Antibody Fv design against a Pasteurellaceae ricin B lectin domain

The target is a ricin B lectin domain-containing protein from Pasteurellaceae, or possibly one domain of it. Its sequence is: MIAYRCHGKANQRFEFVNSQIKVNGQCLDVGGERQNDGAKVITYRCHGGENQQWFRDGQQIRSSMSGKCLDIGKQGNKLAIYQCDGSRGQQFFY

The starting Fv, numbered sequentially along each chain, is: VH: EVKLEESGGGLVQPGGSMKLSCAASGFTFSDFNMNWVRQSPEKGLEWVAEISSKKDDGAIYYAESVKERFTILRDDSKSSVYLQMNSLRAEDTGIYYCSRHPIYKKSSSNLNKDVWGAGTTVTVSS VL: DIQMTQSPTSLSASVGETVTITCRTSENADFKLTWYQQKQGKSPQVLVYNADRLADGVPSRFSGSGSGTQYSLKINSLQPEDFGTYYCQHDGADSSTFGGGTKLEIK

Backbone model:
Amino acid sequence: MIAYRCHGKANQRFEFVNSQIKVNGQCLDVGGERQNDGAKVITYRCHGGENQQWFRDGQQIRSSMSGKCLDIGKQGNKLAIYQCDGSRGQQFFY
Amino acid sequence: EVKLEESGGGLVQPGGSMKLSCAASGFTFSDFNMNWVRQSPEKGLEWVAEISSKKDDGAIYYAESVKERFTILRDDSKSSVYLQMNSLRAEDTGIYYCSRHPIYKKSSSNLNKDVWGAGTTVTVSS
Amino acid sequence: DIQMTQSPTSLSASVGETVTITCRTSENADFKLTWYQQKQGKSPQVLVYNADRLADGVPSRFSGSGSGTQYSLKINSLQPEDFGTYYCQHDGADSSTFGGGTKLEIK
Repeated sequence: MIAYRCHGKANQRFEFVNSQIKVNGQCLDVGGERQNDGAKVITYRCHGGENQQWFRDGQQIRSSMSGKCLDIGKQGNKLAIYQCDGSRGQQFFY
Repeated sequence: EVKLEESGGGLVQPGGSMKLSCAASGFTFSDFNMNWVRQSPEKGLEWVAEISSKKDDGAIYYAESVKERFTILRDDSKSSVYLQMNSLRAEDTGIYYCSRHPIYKKSSSNLNKDVWGAGTTVTVSS
Repeated sequence: DIQMTQSPTSLSASVGETVTITCRTSENADFKLTWYQQKQGKSPQVLVYNADRLADGVPSRFSGSGSGTQYSLKINSLQPEDFGTYYCQHDGADSSTFGGGTKLEIK
């Protein structure tokens, strides 16, 4: 299953596999298992830990660890988690 | 009861080849990332390679010092991970550990533990 | 590969003392920093992961801290069983690097 979001003229492509989100064979990872707003989301070696687990909630993608939303926009081009607020940067299409 | 057992070490001349094996038991081997880590008196612990779980398509990573000389492999049907070492050098001498990388999840008690074998010694000497 | 500078290289302390071991990284480690204990003749074991998370079964006298390029392991009220060698490790996106180790000897 593939999810992606258009951001300006660039597309970001995410592959949803077994509660993980894969980008070029690596996993989206909340760095250091941080749970605060603005905590960085990076691509990282897949390991199945809770900071690499996500679930879909409508058009939002949420961290299984914190319940916060995957966000692009509040930190420019960088992925982070933030409290879910329904903003366009937290909406992903499948 | 979770156990890792390395084998295949020994004495080898520079430029030679050797294959290490690690047999796992007591856990669902295919769920885990597996690592080789070596140790020498001069360098202490040194990460060598990782191969990811089956569901992550066995993605492979190497330390720069061993890249293109070493190959990590896994065989989930045999619950085993291997390290093929070619073009061996004196600096490859050490104790080679197989380790299971922990999976850190709140709901999983035994997944949070790192597991190591006792190691197998490789000596690269004339 | 990230470079890791672990200090001190060796340390002597008495039972009951508090000690701190540090690990400096050449780049931001993003809290992907693990501390290991290795006792003589044995394999390493994780004490602290993700900079400040205590592994299951590790006594609460151990604690980790830090961010960015500086991380520390603190051992309060040293016990006789705490002697051995301690390593930090950065677990990067596609590689991993250990620090040089700290040998802790009890006086």

The target site spans strands bearing Gln20, Lys22, Gln26, Asp29 and Tyr44, and loops bearing Glu33, Arg34, Lys40 and the stretch from Arg45 to Glu50. All structures and outcomes here are computed predictions, with no experimental confirmation.

1. Light glycine 92 to asparagine with light serine 95 to arginine is predicted to be deleterious. In the starting design, the light Gly92 backbone hydrogen bonds to target Tyr44 and Arg45, and light Ser95 grazes that arginine. The candidate cannot be placed reliably, leaving the cause unresolved, and the start remains the incumbent.

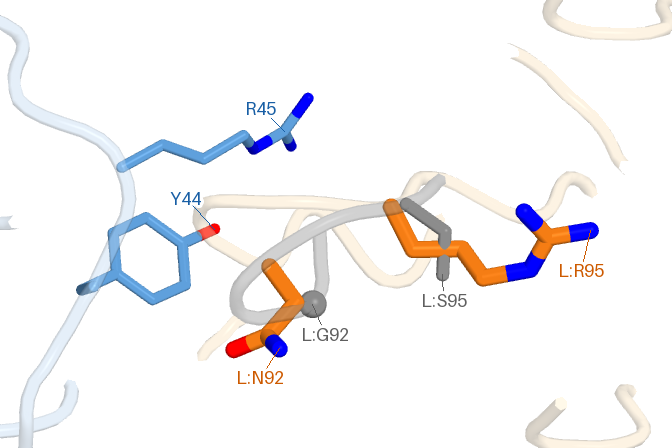
Light glycine 92 to asparagine and serine 95 to arginine are overlaid on the earlier pose, with old side chains gray, new ones orange, and target Tyr44 and Arg45 blue. Each close-up shows one of several predicted models, with close polar atoms joined by dashes; the text goes by what most predictions agree on, which may be fewer bonds.

2. Light tyrosine 49 to alanine, in the framework, is expected to help and is kept. The tyrosine only brushes target Glu33, and alanine makes no lasting contact. Light Arg53 loses a hydrogen bond to the target Glu33 backbone but also stops crowding target Arg34, so relief of charge repulsion may be the reason.

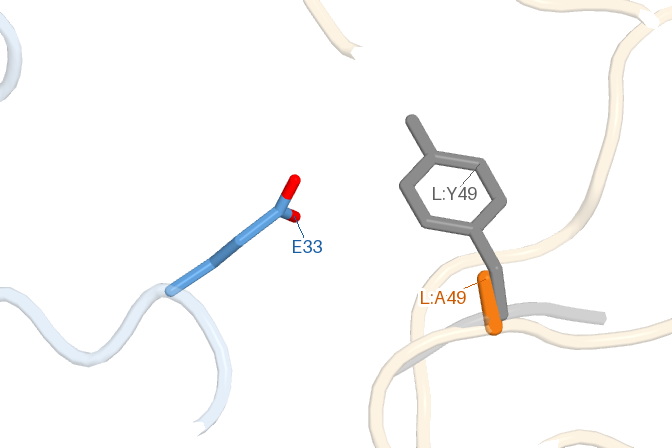
Light tyrosine 49 to alanine is shown with target Glu33.

3. Heavy aspartate 56 to asparagine, in CDR-H2, is a predicted gain and joins the incumbent. Aspartate rests against target Cys46. Asparagine keeps that packing and adds hydrogen bonds to target Gln20 and the Cys46 backbone, plausibly because an amide can donate where a carboxylate only accepts. Heavy His101 and Tyr104 also settle against target His47 and Met65, respectively.

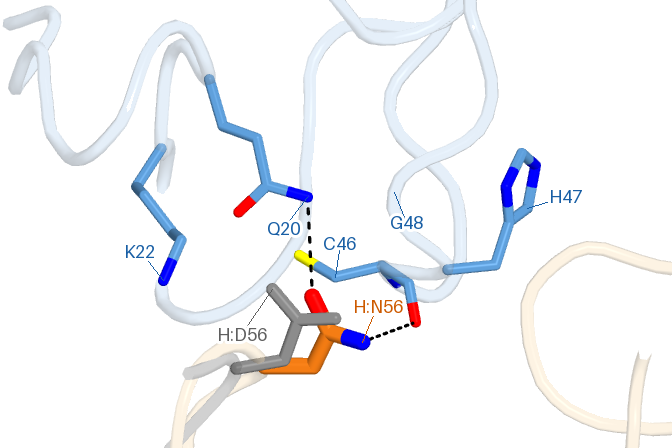
Heavy aspartate 56 to asparagine is shown with target Gln20, Lys22 and Cys46.

4. Heavy asparagine 33 to histidine, light aspartate 30 to tryptophan and light serine 96 to aspartate bring a large predicted loss. In the incumbent, heavy Asn33 hydrogen bonds to the target Cys46 backbone, light Asp30 pairs with target Lys40, and light Ser96 skims target Arg45. Bulky rings may disrupt these polar contacts, but no dependable pose shows what happens.

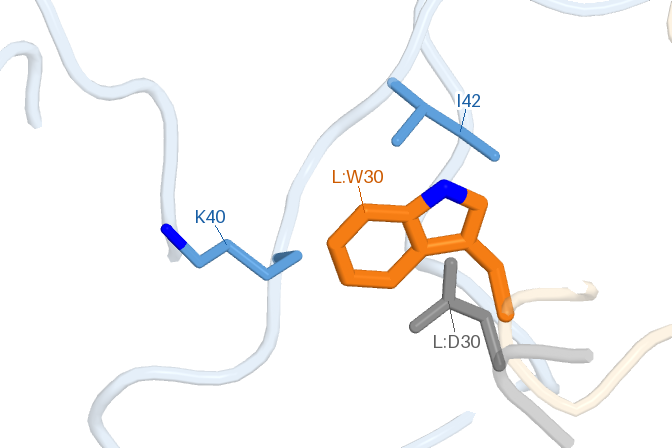
Light aspartate 30 to tryptophan appears with target Lys40 and Ile42.

5. Light phenylalanine 31 to arginine, aspartate 91 to glutamine and alanine 93 to leucine make the candidate far less likely to bind, by the model. Beforehand, light Phe31 lies against target Gly32 and Arg34, light Asp91 forms a salt bridge with target Arg45, and light Ala93 sits against target Tyr44. Repulsion between arginines or crowding by leucine is conceivable, though the new placement is too uncertain to tell.

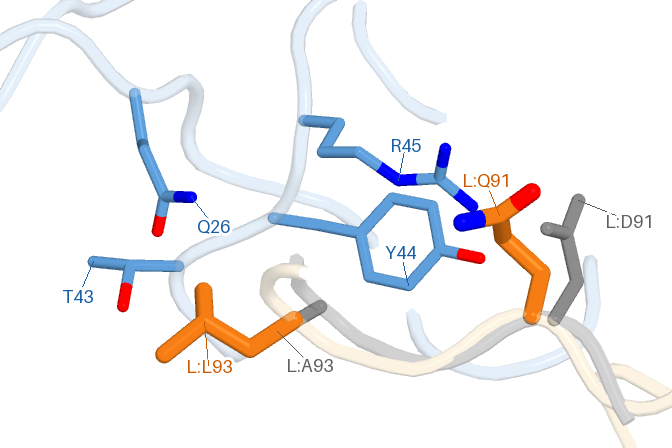
Light alanine 93 to leucine and aspartate 91 to glutamine are overlaid on the earlier pose beside target Gln26, Tyr44 and Arg45.

6. Heavy aspartate 57 to glutamine with light glycine 92 to arginine is expected to hurt. Light Arg92 retains glycine's backbone hydrogen bonds, while heavy Gln57 merely touches target Lys22 where aspartate forms a salt bridge. Losing that charge pair may contribute. Heavy Asn56 also loses its bond to target Cys46, and CDR-H3 packing against target His47 and Met65 disappears.

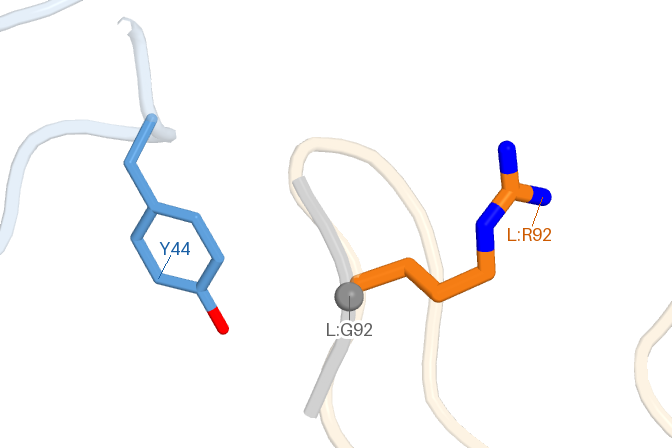
Light glycine 92 to arginine is shown with target Tyr44.

7. Heavy aspartate 114 to glutamate with light lysine 32 to arginine is predicted to boost binding, and both carry forward. Heavy position 114 has no persistent target contact either way. In CDR-L1, arginine preserves lysine's salt bridge to target Asp29 and its packing against Tyr44, whose ring may suit a flat guanidinium group. Heavy Tyr104 gains contact with target Glu33, while light Asp30 loses its salt bridge to target Lys40.

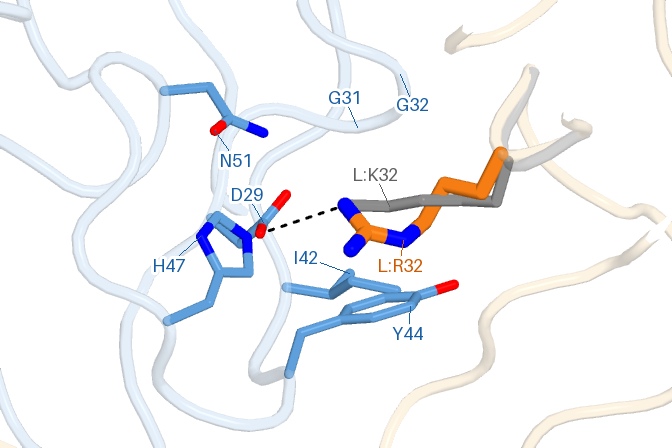
Light lysine 32 to arginine appears with target Asp29, Gly31, Ile42 and Tyr44.

8. Light phenylalanine 31 to tyrosine is predicted to be neutral, so the incumbent stands. Either ring lies against target Arg34, and the hydroxyl seems to add little.

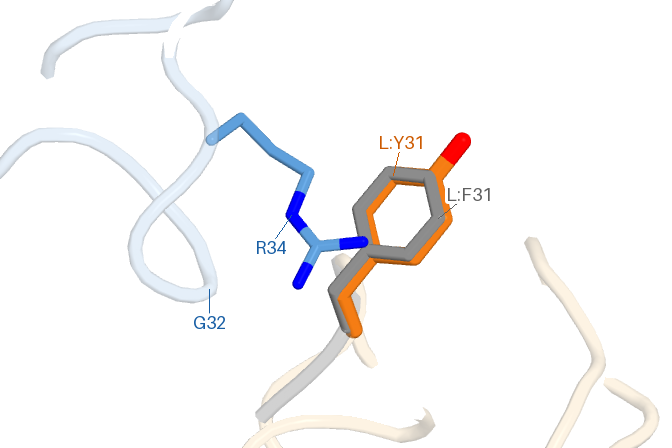
Light phenylalanine 31 to tyrosine is shown with target Gly32 and Arg34.

9. Heavy asparagine 56 to threonine with light serine 95 to alanine is predicted to diminish binding. Threonine trades the hydrogen bond to target Gln20 and packing against Cys46 and His47 for a backbone bond to target Lys22, and heavy Asp57 loses its salt bridge. Light position 95 stays marginal, so the shorter, branched threonine is the likelier cause, though it is not tested alone.

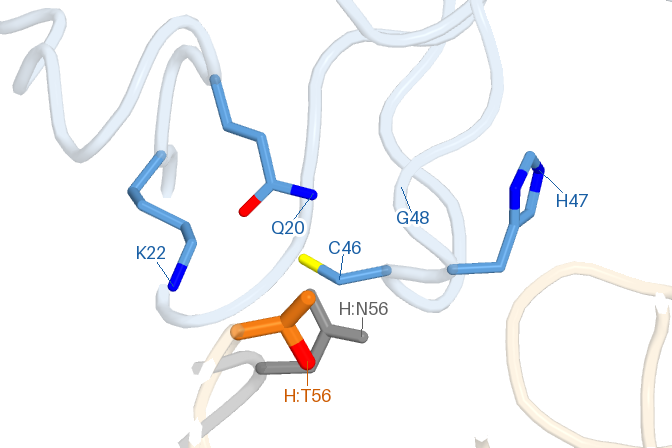
Heavy asparagine 56 to threonine appears with target Gln20, Lys22, Cys46 and His47.

10. Heavy asparagine 56 to histidine, light phenylalanine 31 to tryptophan and light aspartate 94 to serine give a predicted loss. Both new rings keep their predecessors' contacts, and serine hydrogen bonds to target Gln26, which aspartate hardly reaches. Heavy Ile103 comes away from target Gly48, but the contacts offer no clear explanation.

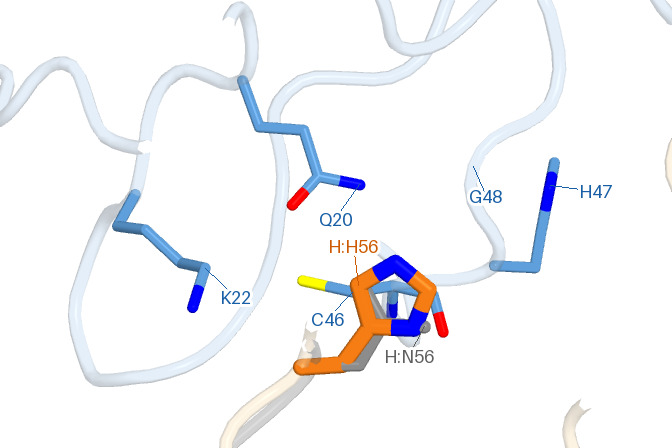
Heavy asparagine 56 to histidine is shown with target Gln20, Cys46 and His47.

11. Heavy lysine 55 to alanine, heavy lysine 105 to arginine and light phenylalanine 31 to aspartate are expected to hurt badly. Heavy position 55 loses its backbone bond to target Lys22. Heavy Arg105 still meets target Glu50 and adds a bond to the Gly48 backbone, while light Asp31 replaces ring packing with a salt bridge to target Arg34. The new polar contacts may be poor compensation for the aromatic face, although no mutation is isolated.

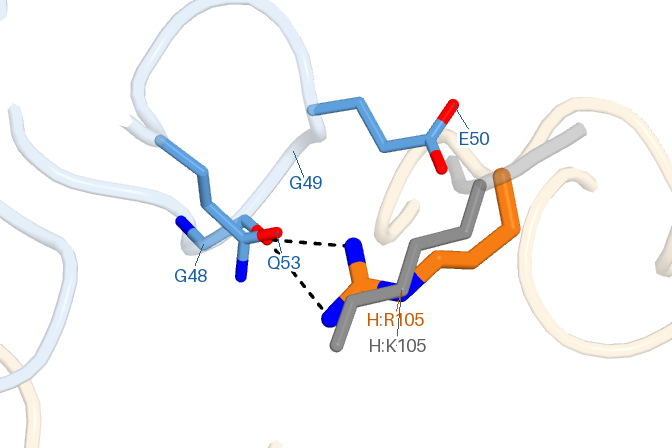
Heavy lysine 105 to arginine appears with target Gly48, Gly49 and Glu50.

12. Heavy tyrosine 104 to arginine, in CDR-H3, is predicted to be deleterious. The backbone bond to target Glu50 survives and a salt bridge to target Glu33 forms, but arginine lacks tyrosine's packing against target Met65. The charge pair may not repay its desolvation cost and the loss of the ring.

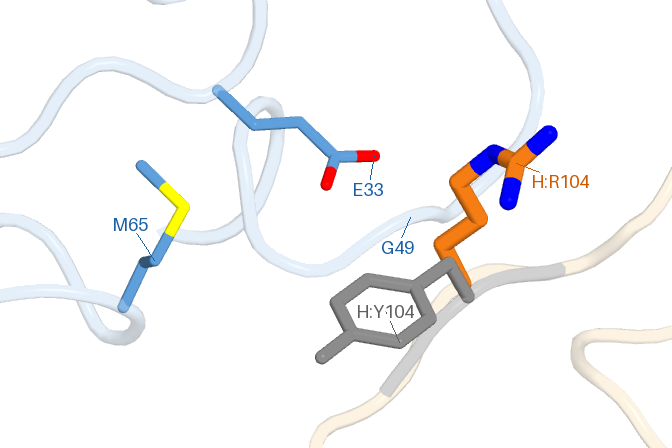
Heavy tyrosine 104 to arginine is shown with target Glu33, Gly49 and Met65.

13. Heavy serine 52 to aspartate, in CDR-H2, is predicted to diminish binding sharply. Both residues only graze target Cys46, so contacts do not account for it. One possibility is that a charge is poorly tolerated where the interface limits access to water.

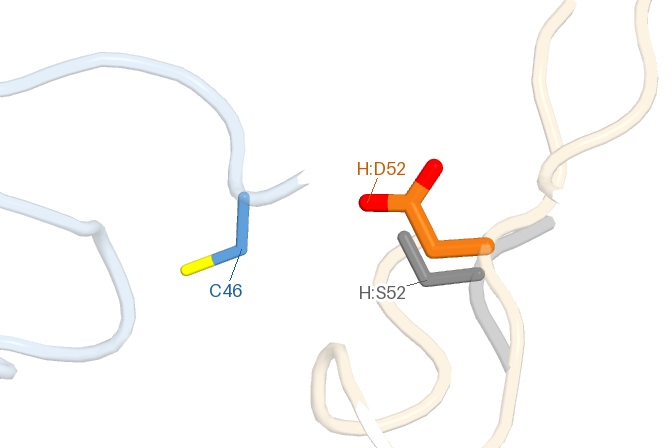
Heavy serine 52 to aspartate appears with target Cys46.

14. Light asparagine 28 to aspartate, phenylalanine 31 to tyrosine and aspartate 91 to valine are predicted to be beneficial, and all enter the incumbent. Light Asp28 turns a faint contact with target Lys40 into a salt bridge, and light Tyr31 stays against target Arg34. Light Val91 gives up the salt bridge to target Arg45 and bonds through its backbone to Tyr44, while light Ser95 and Ser96 take up hydrogen bonds to that arginine. Since the tyrosine alone is neutral in candidate 8, the other mutations probably matter more.

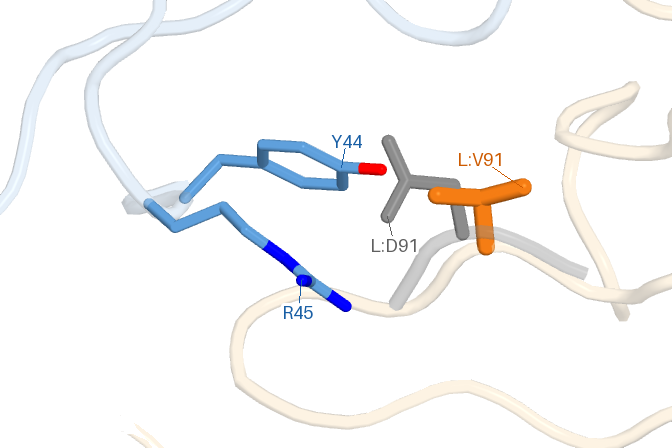
Light aspartate 91 to valine is shown with target Tyr44 and Arg45.

15. Heavy lysine 105 to serine with light arginine 32 to glutamate is a large predicted loss. Serine keeps little of lysine's contact with target Glu50. Glutamate puts a negative charge beside target Asp29 in place of a salt bridge and loses packing against target Gly31 and Ile42. Repulsion is a likely contributor, though the two mutations cannot be separated.

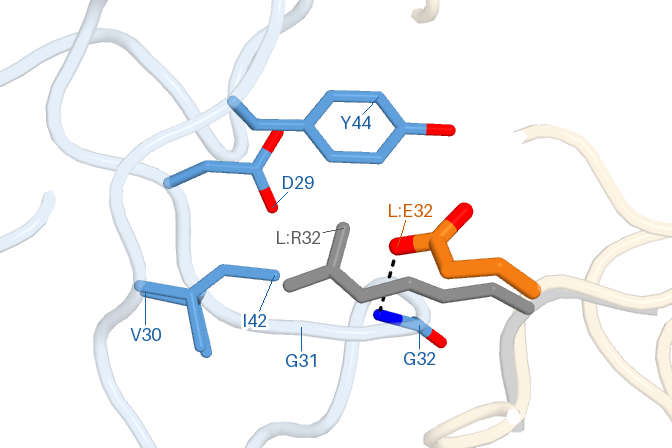
Light arginine 32 to glutamate appears with target Asp29, Gly32, Ile42 and Tyr44.

16. Light valine 91 to serine with light aspartate 94 to threonine is about as likely to bind as the incumbent, by the model, and is not adopted. Serine keeps valine's backbone bond to target Tyr44, light position 94 remains peripheral, and heavy Tyr61 gains a hydrogen bond to target Gln26. A contact made through the backbone may explain the tolerance.

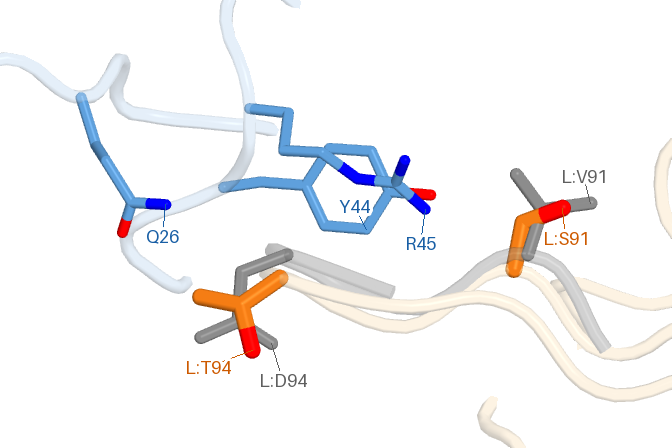
Light valine 91 to serine and aspartate 94 to threonine are shown with target Gln26, Tyr44 and Arg45.

The best design is candidate 14, which the model finds far more likely to bind than the start, with a confidently predicted interface. Its new residues are heavy Asn56 and Glu114 and light Asp28, Tyr31, Arg32, Ala49 and Val91. Its sequence is: VH: EVKLEESGGGLVQPGGSMKLSCAASGFTFSDFNMNWVRQSPEKGLEWVAEISSKKNDGAIYYAESVKERFTILRDDSKSSVYLQMNSLRAEDTGIYYCSRHPIYKKSSSNLNKEVWGAGTTVTVSS VL: DIQMTQSPTSLSASVGETVTITCRTSEDADYRLTWYQQKQGKSPQVLVANADRLADGVPSRFSGSGSGTQYSLKINSLQPEDFGTYYCQHVGADSSTFGGGTKLEIK

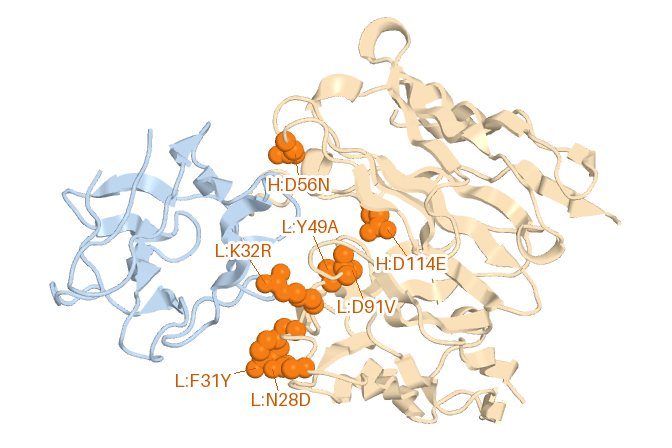
The final complex shows the target in pale blue and the binder in pale orange, with side chains changed from the start as orange spheres.

The predictions favor a binder that matches this site's mixed charges. Light Arg32 and Arg53 meet target Asp29 and Glu33. Acids at light 28, light 52, heavy 50 and heavy 57 meet target Lys40, Arg34, Arg45 and Lys22, respectively. Asparagines at heavy 33 and 56 suit the patch around target Cys46 and Gln20, and CDR-L3 holds target Tyr44 and Arg45 largely through its backbone.

They also favor phenylalanine or tyrosine at light 31 and tyrosine at heavy 104, while light 49 does better with alanine than tyrosine. They argue against aspartate at heavy 52 and arginine at heavy 104 and, less certainly because the mutations come in groups, against acids at light 31 or 32 and larger residues at light 92 or 93. An added salt bridge does not by itself bring a predicted gain, particularly where it replaces aromatic packing.